# A minibinder against a Sphingomonas Uma2 family endonuclease

A loop proline, ringed by binder side chains, is the landmark of this site on a Uma2 family endonuclease from Sphingomonas. All structures and outcomes here are computed rather than measured, and real binding may differ.

Target sequence, possibly a single domain: MSPQHRPQGYLKDELAYRLRRKLKDRETPLHVATEQSVAILPHSEPQPDIILTTEPRGAGAIPVDSVALVVEVSASTLRFDLEDKARMYAAAGVPEYWVADVNARIIHRLWTPKGETYAERREGAFGEPIAAAAISGLAVETAGL

Starting binder, 63 residues: QFEFESPEDERLWRRAQRLLRRLLRKVKNPAEARILRRYIRRQRGNPERALEIVEEILERMDQ

The predicted pose of the binder on its target:
């Protein structure tokens, strides 16, 4: 098992695992999907690292209307993840969007989509619990990441 | 005003709505409930799909 100061891949795997575990503790229609596309009409199919969705398992891209949270783990693409991708997810109405910055070791949380922007944003440091704003009661521990 | 393509589609939709009400009694978080309601409502043109989604979610939550 690699140490947790290792890059992107371990952060993706561990965040997905911790989110799955937190969802197991709740009566929720949400589940975690990884390495899957989200269908954003008319022409976009991004593949975010982690998705919380009500869409059943199946073939094809996850309809964006089923998505509650998107998480991107970012190393060399931070500006794109915070600008172009954030605009895309906000315009699509994704309620909350996280960018986990591997290098700075912080998580940018953006929520309350309005047009092409998120009206709210906050940073949290690795090591602290990171709570979803749009999904009350859902928090992931980041200690040891 | 929405009209179903057939009486069978209307029956499937009504069944999906009954199951959705059962599912929503389990889903306590308002944001999760809003996402689920909105997603199912958008399946109104495909009631068989709406039913399939709600049944799969209930099965997953019931284990």
């Amino acid at each position: 098992m690699s140490p947790q100061h290792r890059p992107q891949g371990y952060l993706k795997d561990e965040l997905a695992y911790r989110l799955r575990r937190k969802l197991k503790d709740r009566e929720t229609p949400l589940h975690v999907a990884t390495e899957q596309s989200v269908a954003i009409l008319p022409h976009s199919e991004p593949q975010p690292d982690i998705i919380l969705t009500t869409e059943p398992r199946g073939a094809g891209a996850i309809p964006v209307d089923s998505v509650a949270l998107v998480v991107e783990v970012s190393a060399s693409t931070l500006r794109f993840d915070l600008e172009d991708k954030a605009r895309m997810y906000a315009a699509a109405g994704v309620p909350e969007y996280w960018v986990a910055d591997v290098n700075a070791r912080i998580i940018h949380r953006l929520w309350t989509p309005k047009g092409e922007t998120y009206a709210e944003r906050r940073e949290g440091a690795f090591g602290e619990p990171i709570a979803a704003a749009a999904i009350s009661g859902l928090a992931v521990e980041t200690a040891g990441l | 005003q929405f009209e179903f393509e057939s009486p069978e589609d209307e029956r499937l939709w009504r069944r999906a709505q009954r199951l959705l009400r059962r599912l929503l009694r389990k889903v306590k978080n308002p944001a999760e409930a809003r996402i689920l309601r909105r997603y199912i409502r958008r399946q109104r043109g495909n009631p068989e799909r709406a039913l399939e989604i709600v049944e799969e979610i209930l099965e997953r939550m019931d284990q």

That proline is the target's P29, contacted by binder V27, E32, L36, I57 and R60. The binder's second helix also reaches target D65, S66 and A68, while its third lies against target P56. Each mutant is built on and compared with the reference, the best design at that point.

## 1. E48A

E48A in the binder is predicted to leave binding about as it is. Neither the glutamate nor the alanine at this third-helix position keeps in contact with the target, which probably explains the tolerance. Elsewhere, binder R60 comes near the like charge of target R57. The starting design remains the reference.

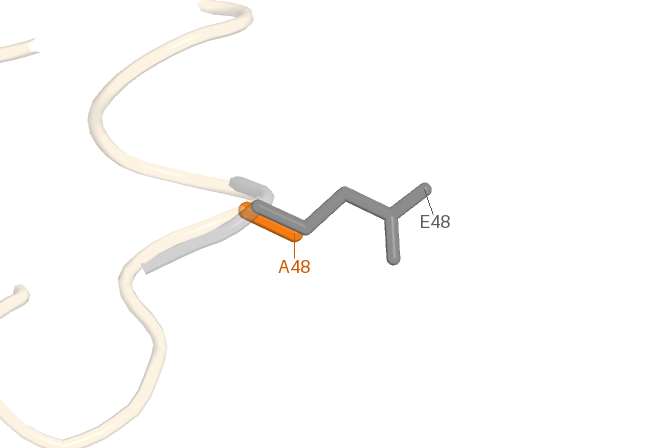
E48A, with the old side chain gray and the new one orange; target residues, blue in close-ups, are too distant to appear here. In every panel, a dashed line is a polar contact in that particular model; the text follows the consensus of the predictions, so the two can differ.

## 2. E3R, N29D and A31G

If the binder undergoes E3R, N29D and A31G, its complex is expected to form more readily. In the loop before the second helix, D29 keeps the asparagine's hydrogen bonds to target S136 and adds packing against I135 and S136. G31 only grazes target A134, where alanine also grazed I135, and position 3 stays out of the interface.

Binder K26 gains a salt bridge to target E27, and binder R38 a hydrogen bond to the backbone of target D65. No single change can take the credit here. All three enter the new reference.

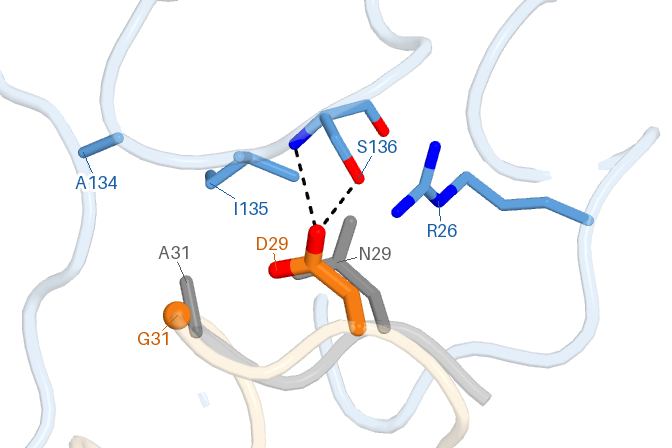
N29D and A31G beside target R26, A134, I135 and S136.

## 3. K26R and I53F

The K26R, I53F mutant gives a predicted loss of affinity. On the first helix, arginine preserves the lysine's salt bridge to target E27. On the third, phenylalanine still meets target P56 and also reaches T54. The ring may be too bulky, but the contacts do not explain the loss. Neither change is kept.

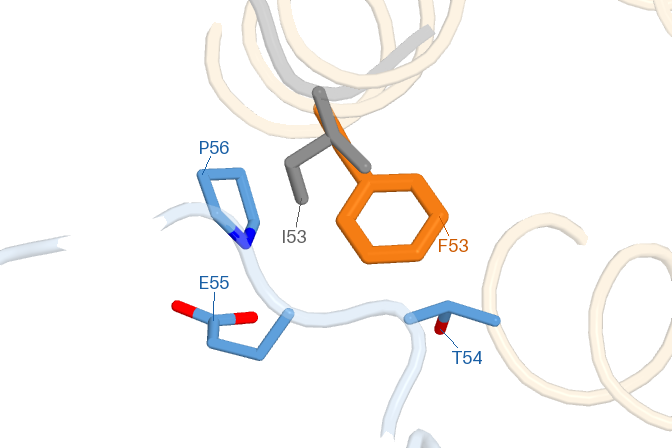
I53F with target T54, E55 and P56.

## 4. R60H

My read on R60H is that it probably makes no real difference to predicted affinity. The arginine, late in the third helix, hydrogen-bonds to the backbone of target P29 and T54, whereas histidine merely brushes target R57. Those bonds apparently contribute little on balance. The reference keeps R60.

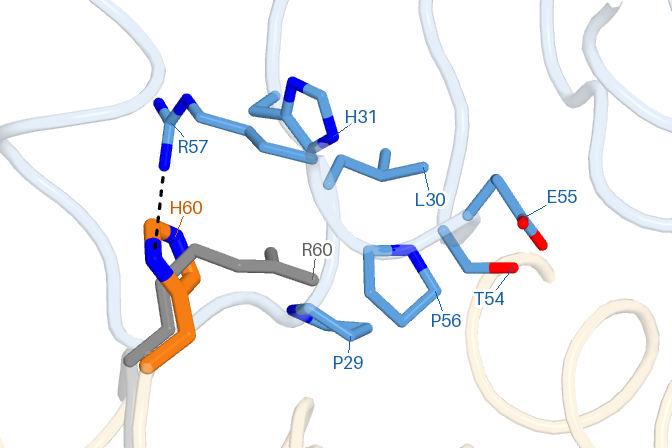
R60H among target P29, H31, T54, P56 and R57.

## 5. D29T

The D29T mutant is modelled as binding more weakly than the reference. Threonine still rests against target S136, but loses the aspartate's hydrogen bonds to it and the contact with I135. This lone change suggests that the binder loop needs a well-placed hydrogen-bond acceptor, which the short, branched threonine seems unable to supply. D29 stays.

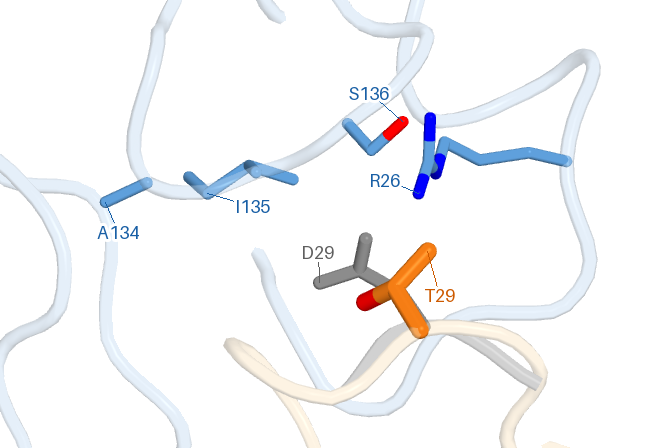
D29T near target R26, A134, I135 and S136.

## 6. I35N and E56Y

The binder with I35N and E56Y is a far weaker predicted hit than the reference. On the second helix, I35 fits against target S66, A68 and P95, while asparagine hardly reaches A68 and P95. On the third, tyrosine touches target P56 as glutamate does. Binder K26, E32 and R38 also lose contacts.

A polar amide on a largely nonpolar patch is the likelier cause, although the changes are not separated. Both are dropped.

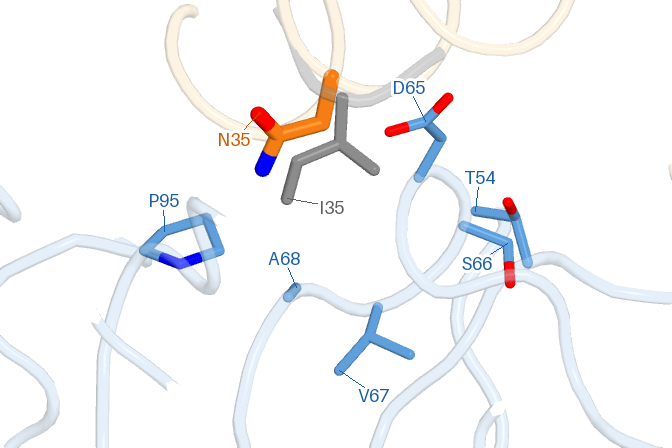
I35N facing target S66, V67, A68 and P95.

## 7. D29L and M61N

D29L and M61N in the binder greatly weaken predicted binding. Leucine contacts target R26 and G137, but its side chain cannot hydrogen-bond to S136. Near the binder's C-terminus, N61 trades methionine's packing against target T28 and P29 for a hydrogen bond to the T28 backbone.

The salt bridge from binder K26 to target E27 also goes, so the damage may have several sources. The reference stands.

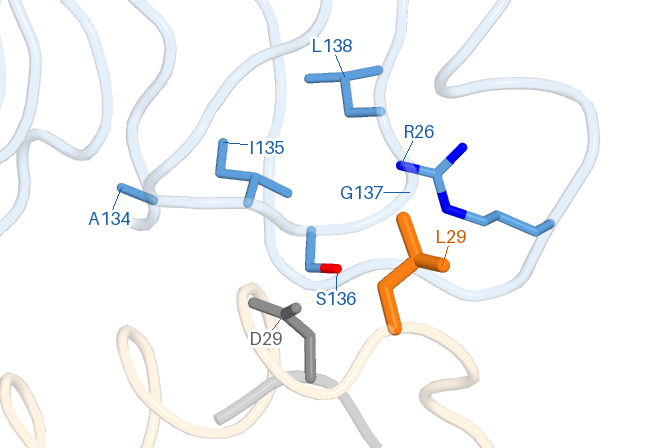
D29L with target R26, I135, S136 and G137.

## 8. V27E, D29L and E32R

With V27E, D29L and E32R, the complex is expected to form far less readily. The mutant cannot be placed reliably on the target, so only the old contacts offer clues. Binder V27 lies against target P29, and binder D29 bonds to target S136. Binder E32, on the second helix, forms a salt bridge with target R26 and a hydrogen bond with T28. Each change plausibly spoils its local chemistry, and none is kept.

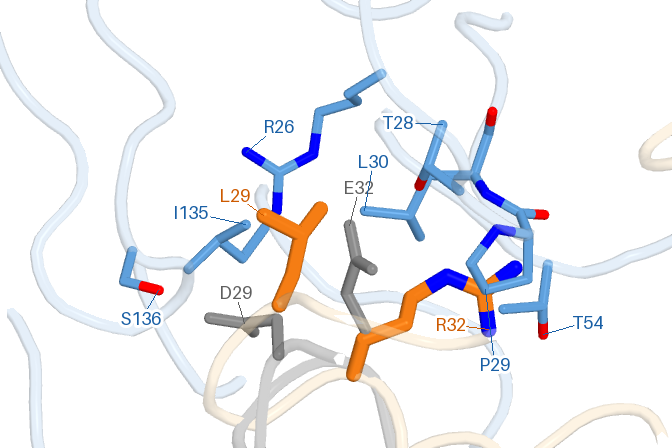
E32R and D29L, laid onto the earlier design's pose, with target R26, T28, P29, I135 and S136.

## 9. R3E

The R3E mutant comes out at predicted parity with the reference. This loop position has no lasting target contact with either charge, though binder D29 now gains a salt bridge to target R26. Since the change undoes E3R without evident cost, the second mutant's gain probably comes from N29D, A31G or both. The reference retains R3.

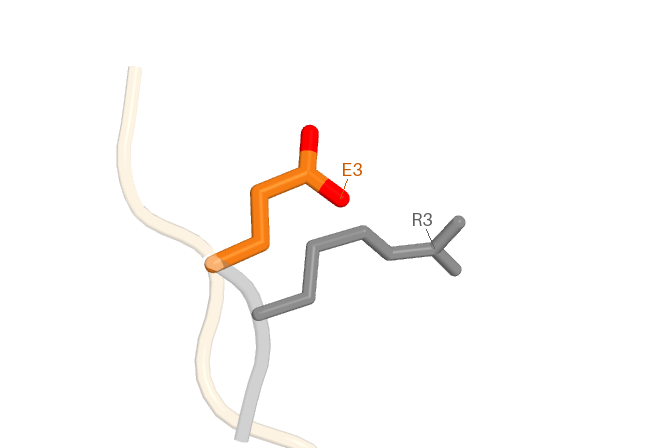
R3E, with no target residue near enough to be drawn.

## 10. E32F, I35F and Y39R

I read E32F, I35F and Y39R as a probable large loss in computed affinity. No dependable bound arrangement emerges. All three changes lie on the second helix: they remove the carboxylate that pairs with target R26, enlarge the side chain facing A68, and replace a tyrosine that bonds to target E55 and covers P63, D65 and S66. Any of these could be responsible, and all are discarded.

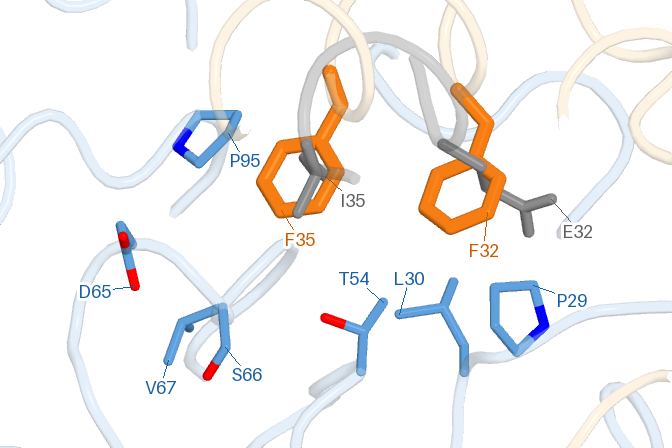
E32F and I35F with target P29, L30, S66 and P95.

## 11. L36I, I53L and M61F

For the L36I, I53L and M61F mutant, modelled binding is weaker than the reference's. Each position keeps its target partners: P29 and T54 for position 36, P56 for 53, and E27, T28 and P29 for 61. Binder K26, however, loses its packing and salt bridge with target E27. Altered hydrophobic shapes may disturb the fit, but the contacts single out no culprit. The reference is unchanged.

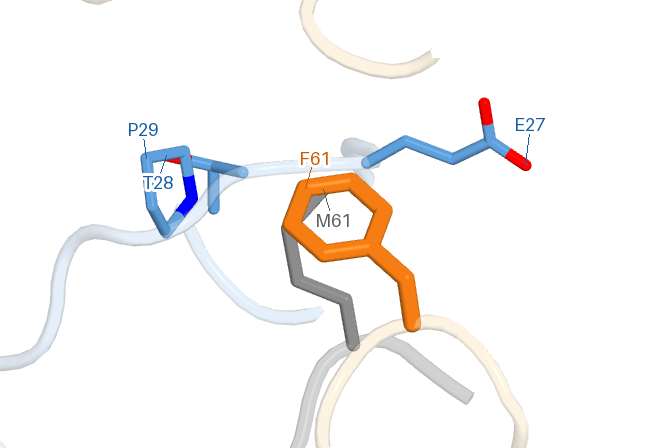
M61F against target E27, T28 and P29.

## 12. D29V, Y39W and E56D

The binder carrying D29V, Y39W and E56D is predicted to be a weaker hit than the reference. Valine stays against target I135 and S136 but gives up the hydrogen bonds. W39 retains a bond to target E55, and D56 still touches target P56. Binder L36 and M61 lose contact with target T54 and P29, respectively.

The missing S136 bonds echo D29T and could account for the result, though tryptophan may contribute. This set is not adopted.

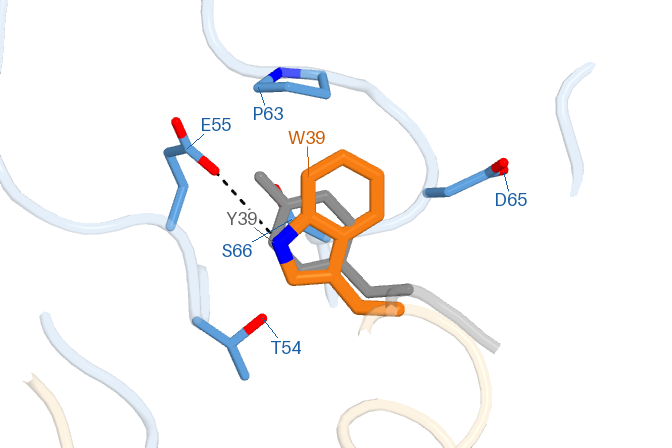
Y39W beside target T54, E55, P63, D65 and S66.

## 13. K26D, R38L and M61L

K26D, R38L and M61L together weaken the binder's predicted binding. D26 sets a negative charge beside target E27, where lysine makes a salt bridge. L38 leaves the interface, forfeiting arginine's hydrogen bonds to the backbone of target D65, V67 and G93. L61 reaches target T28 but no longer E27 or P29. Each is a plausible cost, and none of the changes goes forward.

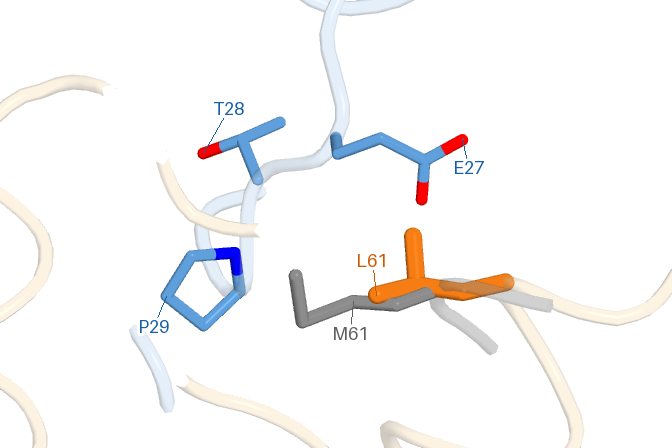
M61L next to target E27, T28 and P29.

## 14. D29E, R42K and I53V

If the binder takes D29E, R42K and I53V, its complex is predicted to form about as readily. E29 preserves the hydrogen bonds to target S136, K42 on the second helix keeps the salt bridge to target D65, and V53 remains against target P56. These positions seem to accept a different size when the chemistry is conserved. The reference is not replaced.

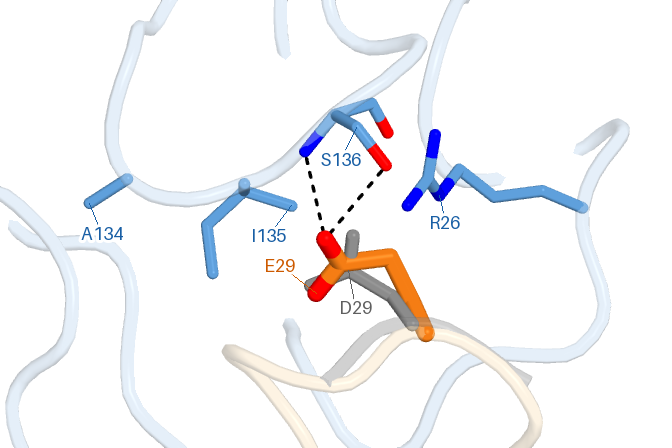
D29E with target R26, A134, I135 and S136.

## 15. E32R

The E32R mutant shows a large predicted loss of affinity. Glutamate sits among target P29, L30 and I135 while bonding to R26 and T28; with arginine, the binder finds no convincing placement. A longer, positive side chain would probably repel target R26 and crowd this niche. The change is enough by itself to produce a failure like the eighth mutant's. E32 stays.

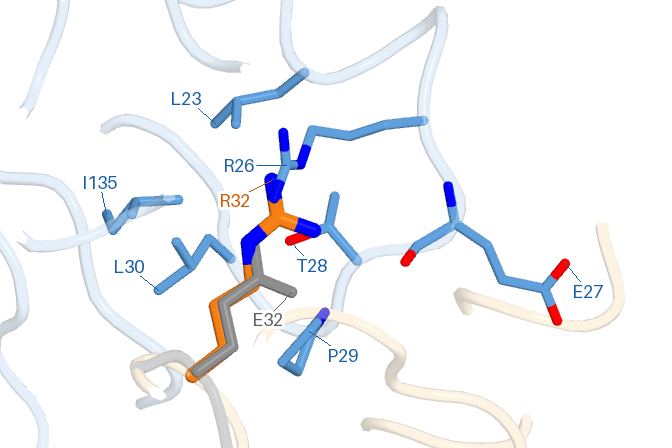
E32R, overlaid on the earlier design's pose, among target R26, T28, P29, L30 and I135.

## 16. I35V and E56D

My read on I35V and E56D is a probable gain in predicted affinity. Valine keeps target S66 and A68 but lets go of P95, and aspartate stays against target P56. Binder K26, L36 and M61 each lose some packing, so the contacts do not explain the improvement.

Unlike asparagine, valine keeps position 35 nonpolar, but neither change is tested alone. Both pass into the new reference.

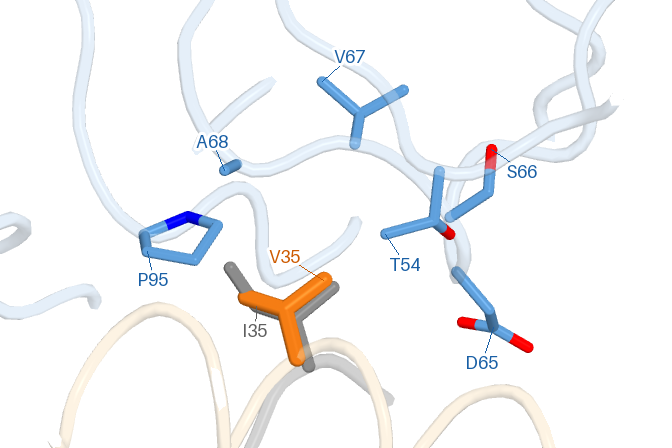
I35V facing target S66, V67, A68 and P95.

## 17. Y39H

The Y39H mutant is computed to bind more strongly than the reference. Histidine keeps the hydrogen bond to target E55 and adds one to T54. Its packing shifts from target P63 and D65 to T54 and E55, with S66 retained, and binder R38 gains a salt bridge to target D65.

The smaller ring, able both to donate and to accept hydrogen bonds, seems to suit this polar loop. The mutant becomes the reference.

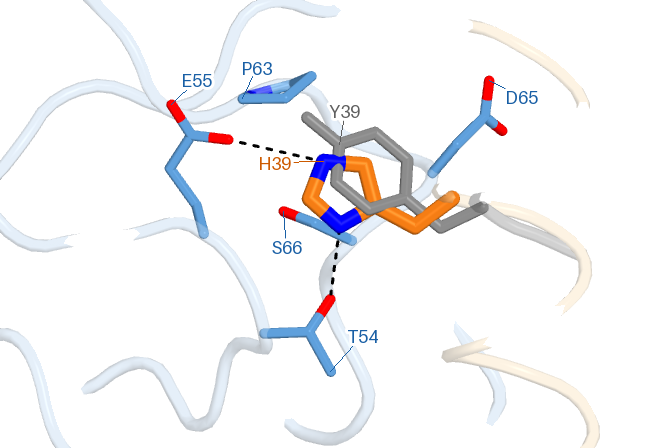
Y39H with target T54, E55, P63, D65 and S66.

## 18. E32W, H39A and R60S

The binder with E32W, H39A and R60S is expected to be a far weaker hit than the reference. Its position on the target is uncertain. Tryptophan cannot replace the salt bridge to target R26, alanine cannot make histidine's bonds to target T54 and E55, and serine is probably too short to reach the P29 backbone. Earlier mutants cast most suspicion on E32W, without isolating it. None is kept.

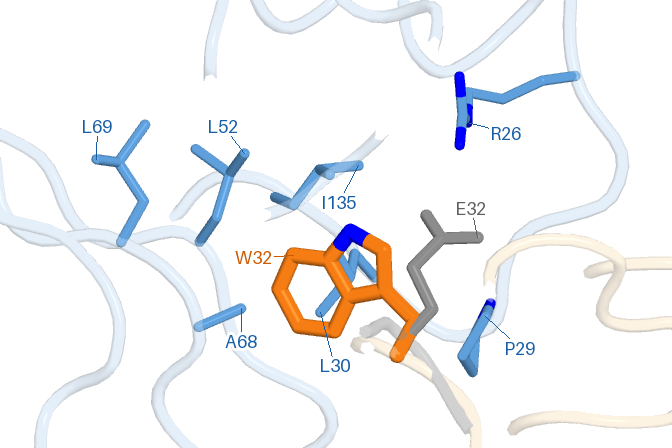
E32W among target R26, P29, L30, A68 and I135.

## The resulting design

The best design is the seventeenth mutant, which carries E3R, N29D, A31G, I35V, Y39H and E56D. It is predicted to bind far better than the start, and its interface is modelled with confidence.

Final sequence: QFRFESPEDERLWRRAQRLLRRLLRKVKDPGEARVLRRHIRRQRGNPERALEIVEDILERMDQ

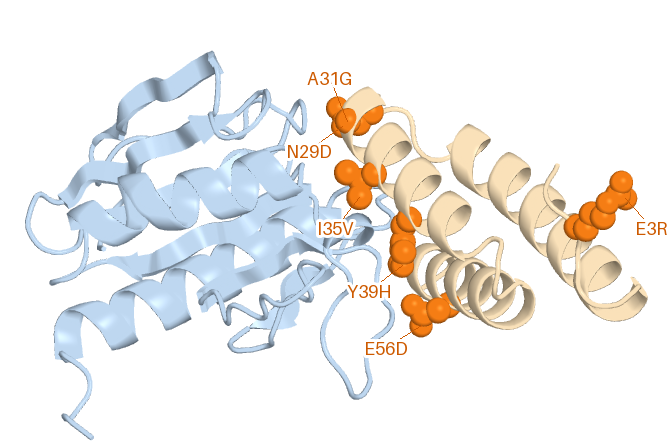
The final complex, with the target pale blue, the binder pale orange and the side chains that differ from the start as orange spheres.

## What this target wants

The predictions favor glutamate at binder position 32, paired with target R26 and T28. Every mutant that replaces it fares far worse, although only arginine is tested alone. Position 29 does best with a side chain that hydrogen-bonds to target S136: aspartate and glutamate both serve, and the starting asparagine also makes the bonds.

Along the second helix, they favor a compact nonpolar residue such as valine at 35, against target S66 and A68, and histidine at 39, against target T54 and E55. Arginine at 38 and either arginine or lysine at 42 complement target D65. Binder V27, L36, I53, I57 and M61 supply hydrophobic cover around target P29 and P56. Positions 3 and 48 appear tolerant, and 60 accepts histidine.

The predictions argue against positive charge at 32 and against threonine at 29. On the less certain evidence of combined changes, they also disfavor aromatics at 32, aliphatic residues at 29, asparagine at 35, leucine at 38, phenylalanine at 53, replacing M61, and an acidic residue at 26 facing target E27.